# Nanobody substitutions at the interface with a DDE Tnp4 domain-containing protein

The target is a DDE Tnp4 domain-containing protein from Eumetazoa.

Target sequence: MPSQFRIKYPNTRIIIDCTEIFIQRPSSLTSQTSTFSNYKHHNTMKFLVGITPSGVISFVSEGWGGRVSDRQITEESGLLDMLDTGDSVMADKGFTITDLLSKKGCSLNIPPFRGQSHQFSVEDVHLTQEIAQLRIHVERSIGRVKNFHIFDGVLPLSMSPIASKVFQVCCWLTNFDVPLVEDNKLFFFHSSCKK

Starting nanobody, numbered sequentially along the chain: QVQLVESGGGMVQPGGSLRLSCAASGFTDDNSFMSWVRRAPGKGPEWVSTILLDLDLISYAESVEGRFTISRDNAKNTLYLQMNSLKPEDTALYYCAKQPGGGFLGTGQYWGQGTQVTVSS

All structures and binding outcomes here are predictions from computed interfaces, not measurements.

## CDR1, CDR2 and the CDR3 loop

The first mutant changes binder Phe33 to Val in CDR1 and Asp54 to Gly in CDR2. Phe33 rests against target Val169 and Trp172, while Asp54 only grazes target Lys165. The pair comes out far behind the starting design in the prediction, with no reliable pose. Loss of aromatic packing on the target helix is a plausible cause, though the two effects cannot be separated.

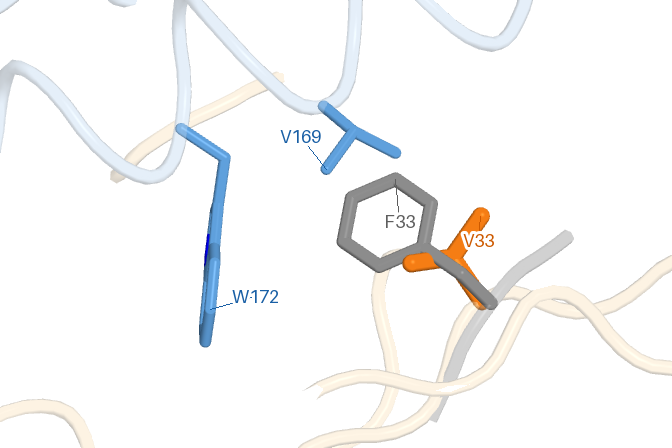
Binder Phe33 to Val near target Val169 and Trp172, with the old side chain gray, the new one orange and target residues blue. Each close-up shows one of several predicted models, with close polar atoms joined by dashes; the text follows the consensus of the predictions, so the two can differ.

In CDR3, binder Phe104 to Lys replaces a ring that contacts target Phe59 and Met82. The prediction puts this mutant about level with the start, which remains the current lead. Lysine keeps the contact with target Met82, and binder Thr50 gains one with target Val169, so the ring appears dispensable.

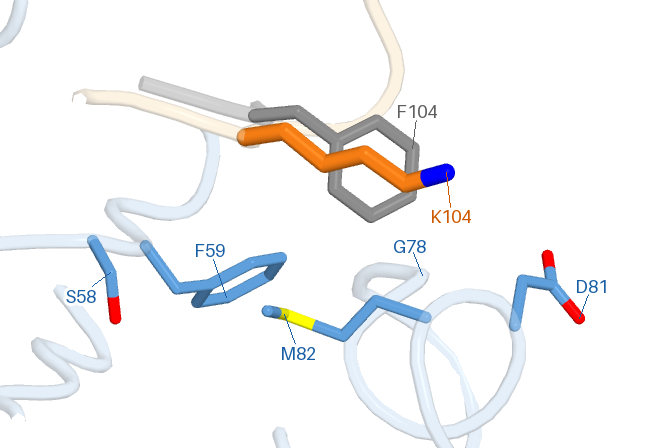
Binder Phe104 to Lys, with target Phe59, Asp81 and Met82.

Binder Phe104 to Leu is next combined with Thr107 to Glu, at a CDR3 position with no consistent target contact. This mutant comes out ahead and becomes the current lead, carrying both substitutions forward. Leu104 touches target Met82 but not Phe59, and Glu107 finds no stable partner, so the contacts do not explain the gain.

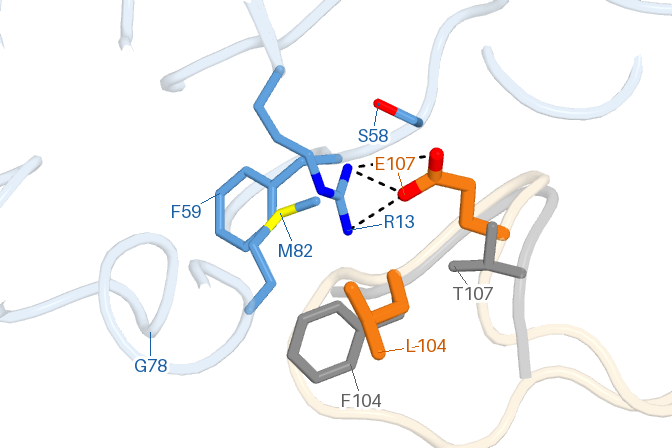
Binder Phe104 to Leu and Thr107 to Glu, with target Arg13, Phe59 and Met82.

Another mutant pairs binder Leu57 to Tyr in CDR2 with Gly102 to Ser in CDR3. Leu57 lies against target Phe189, and Gly102 brushes target Phe59 and Ser77. In the prediction it falls far behind the current lead and cannot be placed with confidence. Either the larger ring or the loss of glycine's flexibility could be responsible.

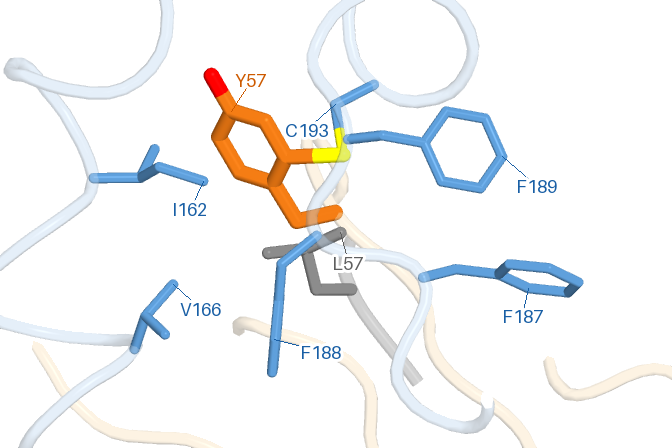
Binder Leu57 to Tyr, with target Ile162, Phe188 and Phe189.

Binder Glu107 to Lys reverses the charge of a residue that has no lasting contact with the target. The mutant comes out behind. Its pose shifts, separating binder Trp47 from target Val178 and binder Asp56 from target His190. Lys107 has no steady partner either, so no direct contact accounts for the decline.

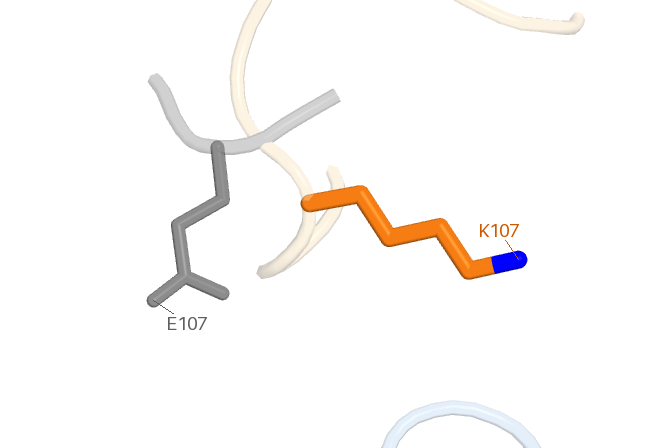
Binder Glu107 to Lys, with the old binder laid onto the new pose and no target residue close enough to draw.

## CDR3 along the target helix and strand

Binder Gly101 to Phe puts an aromatic ring at a CDR3 position that makes no regular target contact. The prediction places it ahead, and Phe101 joins the current lead. The ring lies on target Lys165, Gln168 and Val169, probably covering helix surface that glycine leaves open. Hydrogen bonds also rearrange: the backbone of binder Gly102 gains one to target Gln168, and binder Gln109 takes over from Ser35 in bonding to target Trp172.

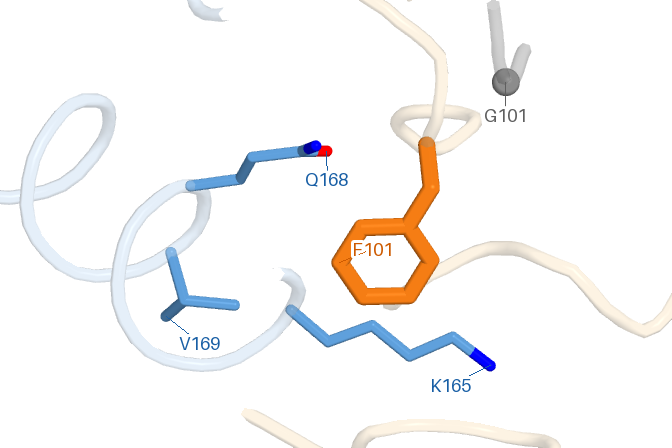
Binder Gly101 to Phe, with target Lys165, Gln168 and Val169 and the old binder laid onto the new pose.

Binder Leu105 to Thr alters a CDR3 residue that contacts target Ile57, Ser58, Val60 and Cys171 and shares a backbone hydrogen bond with that serine. This mutant ends up behind the current lead. Threonine retains the bond and touches target Ser58 and Met82, but loses the other contacts. It is likely too short and polar for this mostly hydrophobic patch.

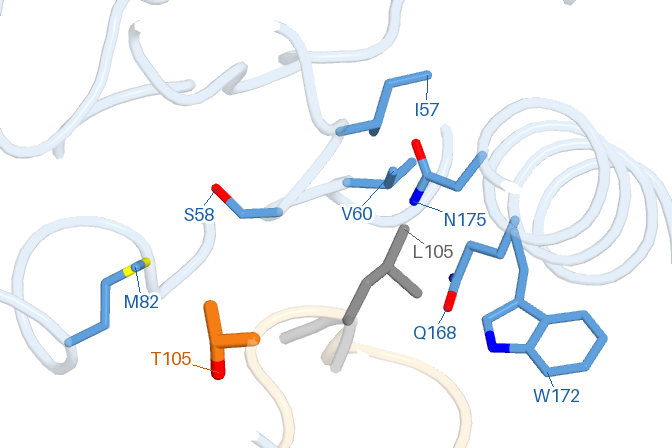
Binder Leu105 to Thr, with target Ile57, Ser58, Val60 and Met82.

Binder Ser35 to Leu in CDR1 accompanies Phe101 to Met. Ser35 sits against target Trp172, and Phe101 covers target Lys165, Gln168 and Val169. Together they come out far behind in the prediction, and no dependable pose emerges. Leucine may crowd the tryptophan, or methionine may substitute poorly for the ring.

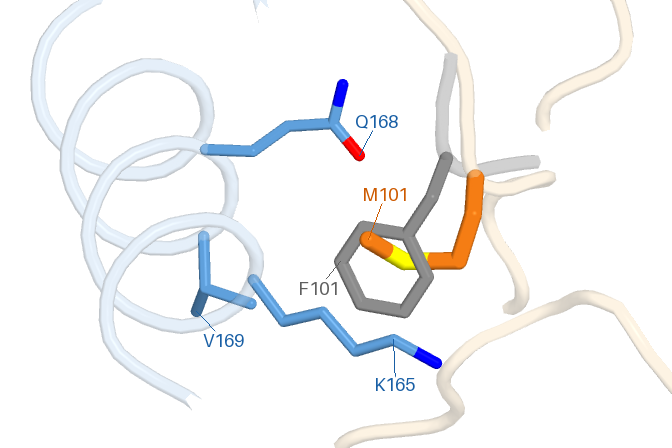
Binder Phe101 to Met, with target Lys165, Gln168 and Val169.

The next mutant combines binder Leu105 to Ile with Glu107 to Arg. In the current lead, Leu105 occupies its hydrophobic patch and Glu107 now forms a salt bridge with target Arg13. The predicted result is roughly a tie, and neither substitution is kept. Ile105 preserves the backbone bond and contacts target Ile57 through Val60, Gln168 and Trp172, while Arg107 brings a like charge near target Arg13. Broader packing may offset the repulsion, or both changes may matter little.

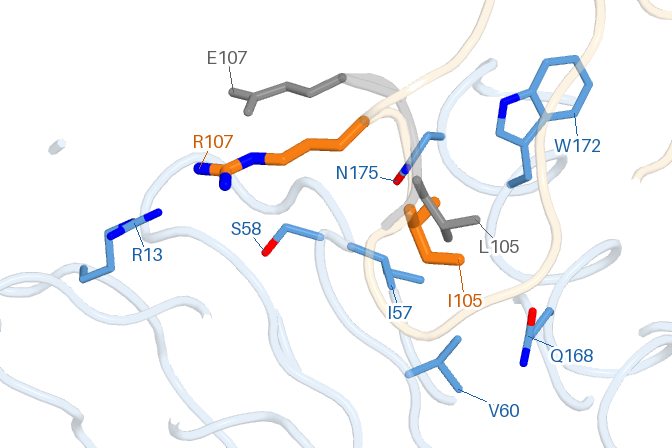
Binder Leu105 to Ile and Glu107 to Arg, with target Arg13, Ile57, Val60 and Trp172 and the old binder laid onto the new pose.

Binder Leu104 to Pro changes the residue resting on target Met82. It comes out about even, leaving the current lead in place. Proline reaches target Phe59 as well as Met82, amid gains and losses elsewhere. Together with the lysine mutant, this suggests that position 104 accepts quite different side chains.

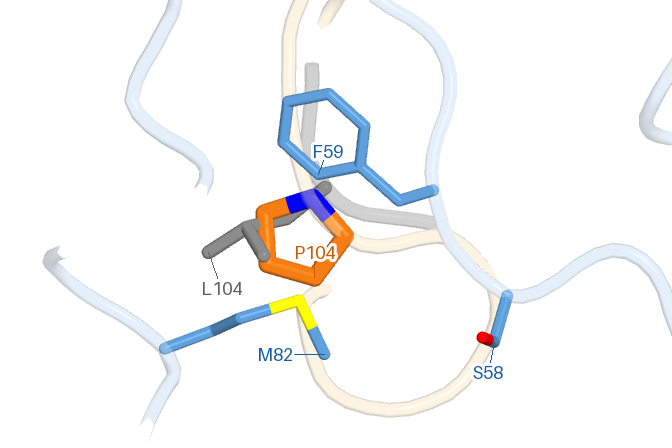
Binder Leu104 to Pro, with target Ser58, Phe59 and Met82 and the old binder laid onto the new pose.

Binder Phe101 to Leu and Leu105 to Thr together alter the ring on the target helix and the leucine on the target strand. The prediction leaves this mutant far behind. In a shifted pose, Leu101 keeps target Lys165 and Gln168 but loses Val169, Thr105 only skims the strand, and binder Gly103 loses its backbone bond to target Val60. Thr105 is already unfavorable alone, and shrinking both side chains probably loosens the loop further.

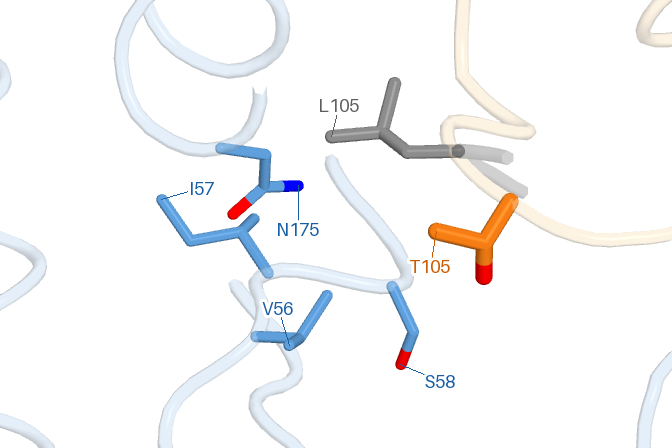
Binder Leu105 to Thr, with target Val56, Ile57 and Ser58 and the old binder laid onto the new pose.

## CDR2 and CDR1 near target Ile162 and the helix

Binder Leu55 to His puts a more polar side chain where CDR2 meets target Ile162. The mutant is neither clearly ahead nor behind, and Leu55 stays. Histidine makes the same contact, which suggests that this spot does not require an aliphatic residue.

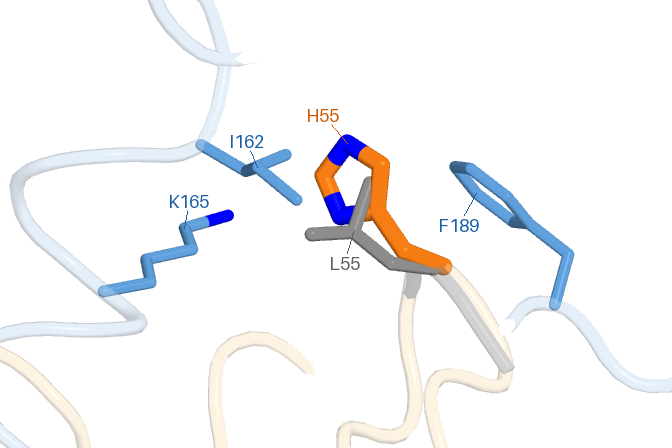
Binder Leu55 to His, with target Ile162, Lys165 and Phe189 and the old binder laid onto the new pose.

Binder Phe33 to Leu, made alone, replaces the ring on target Val169 and Trp172. It comes out far behind in the prediction and yields no trustworthy pose. Leucine is also hydrophobic, so the site seems to need phenylalanine's size or flat face, consistent with the earlier mutant carrying Val33.

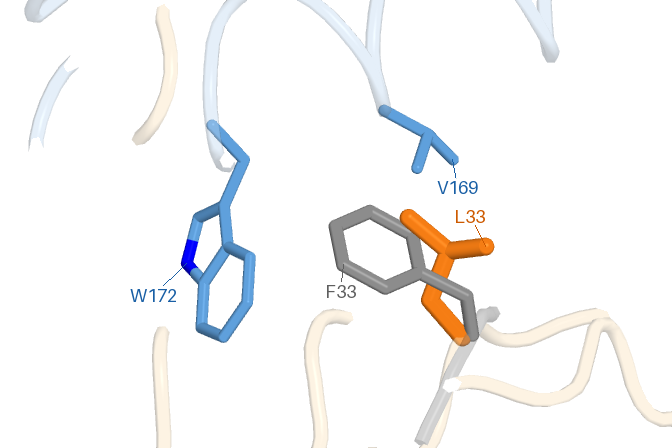
Binder Phe33 to Leu, with target Val169 and Trp172 and the mutant laid onto the earlier design's pose.

## The target's C-terminal loop and the strand beside CDR3

Binder Leu57 to Tyr is now paired with Gly103 to Tyr in CDR3. In the current lead, Leu57 has only marginal contact with target Ile162 and Val166, and Gly103 bonds to the backbone of target Val60. This mutant comes out ahead, and both tyrosines pass into the current lead.

The pose shifts, with binder Tyr57 lying against target Ile162, Phe188, Phe189 and His190. Binder Tyr103 keeps the backbone bond, contacts target Phe59 and Gly78, and hydrogen-bonds to target Asp81. Either ring could contribute by burying more surface. Since Tyr57 is accommodated here, Ser102 becomes the likelier cause of the earlier setback, although the surrounding sequence differs.

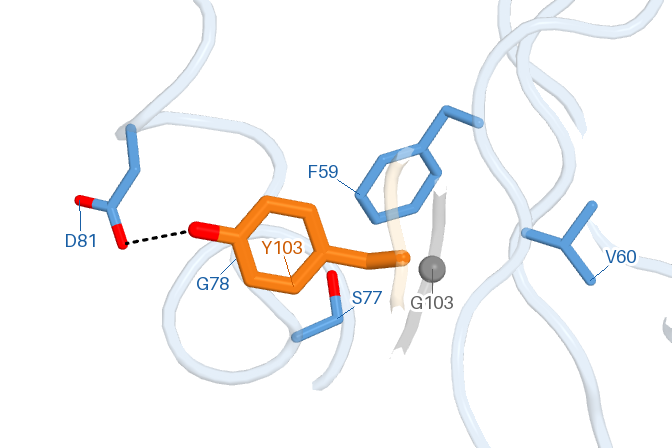
Binder Gly103 to Tyr, with target Phe59, Val60, Gly78 and Asp81.

Binder Ser35 to Ile and Leu105 to Met change two residues that now both touch target Trp172, with Leu105 also on target Ile57, Ser58 and Cys171. The pair lands far behind in the prediction. Both new residues still reach the tryptophan, and Met105 trades target Cys171 for Val60. However, the pose moves, and binder Pro45, Trp47 and Leu52 lose target Val178, Leu186 and Phe188, respectively. Both mutants that enlarge position 35 fare poorly, which suggests crowding, but neither isolates it.

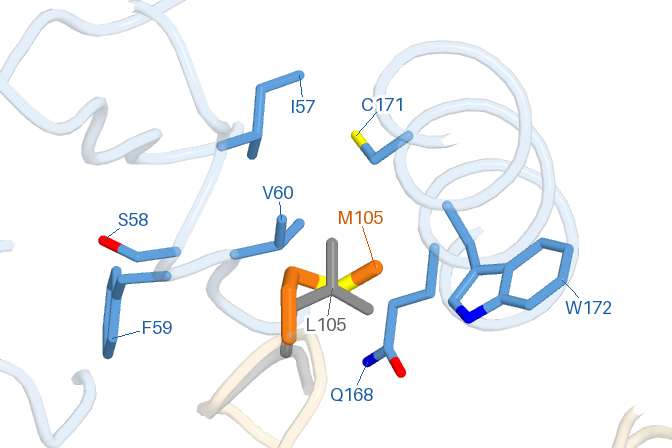
Binder Leu105 to Met, with target Ile57, Val60, Cys171 and Trp172.

Binder Tyr57 to Leu comes with Gln109 to Glu in CDR3. Tyr57 spans target Ile162 and Phe188 through His190, while Gln109 hydrogen-bonds to target Trp172. Against the current lead, the mutant comes out behind. Glu109 keeps the hydrogen bond, but Leu57 reaches only target Ile162 and the pose shifts. Reduced packing on the target loop is a likely reason, though the added charge may also matter.

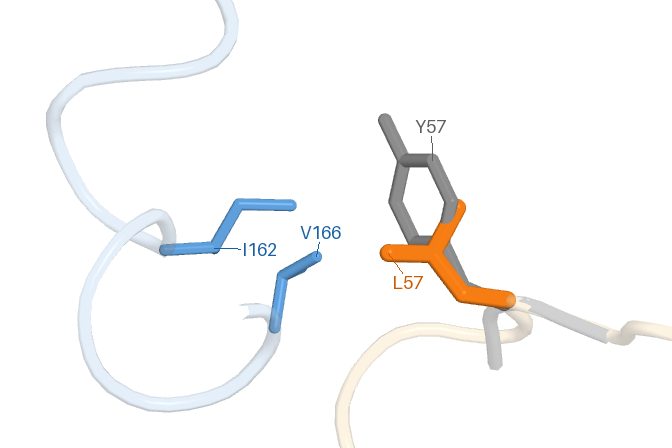
Binder Tyr57 to Leu, with target Ile162 and Val166 and the old binder laid onto the new pose.

Binder Gly102 to Glu adds an acidic side chain where the backbone bonds to target Gln168. The prediction puts it far behind. In the altered pose, Glu102 bonds to the backbone of target Val60 instead and sits near target Glu62, while several framework and CDR2 contacts with the C-terminal loop disappear. Charge repulsion may contribute, but a need for glycine's small size and flexibility would also fit the mutant carrying Ser102.

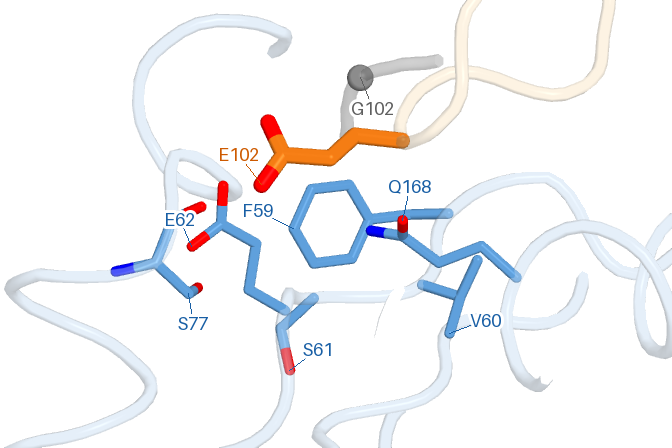
Binder Gly102 to Glu, with target Val60, Glu62 and Gln168.

## The whole interface

The best design overall carries Leu57 to Tyr, Gly101 to Phe, Gly103 to Tyr, Phe104 to Leu and Thr107 to Glu. It comes out far ahead of the start in the prediction, with a confidently modelled interface.

Its sequence is: QVQLVESGGGMVQPGGSLRLSCAASGFTDDNSFMSWVRRAPGKGPEWVSTILLDLDYISYAESVEGRFTISRDNAKNTLYLQMNSLKPEDTALYYCAKQPFGYLLGEGQYWGQGTQVTVSS

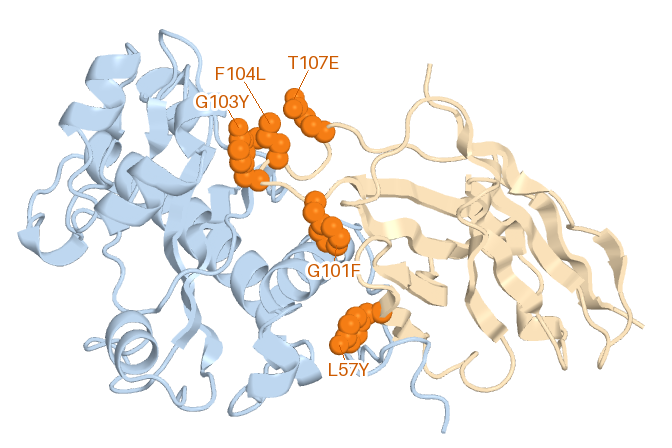
The whole final complex, with the target pale blue, the binder pale orange and side chains that differ from the start as orange spheres.

The predictions favor a binder that covers the target helix from Lys165 to Trp172 with aromatic rings at binder positions 33 and 101, each supported by a single substitution. Binder framework residues Val37, Pro45, Trp47 and Trp111 extend this hydrophobic surface over target Trp172 and the following loop. Farther along that loop, CDR2 forms backbone hydrogen bonds, and paired substitutions point to tyrosine at binder position 57 against target Phe188 through His190.

Beside the target strand, the predictions favor glycine at binder position 102 and leucine or isoleucine at 105. Binder Tyr103 offers both packing and a hydrogen bond to target Asp81, though its benefit is not isolated. Binder positions 55 and 104 tolerate the alternatives tried, and at 107 glutamate is preferred to lysine, without a clear general rule on charge.

The binder changes to avoid for predicted binding are a smaller aliphatic residue at 33, threonine at 105, a side chain at 102, particularly an acidic one, and, less certainly, added bulk at 35.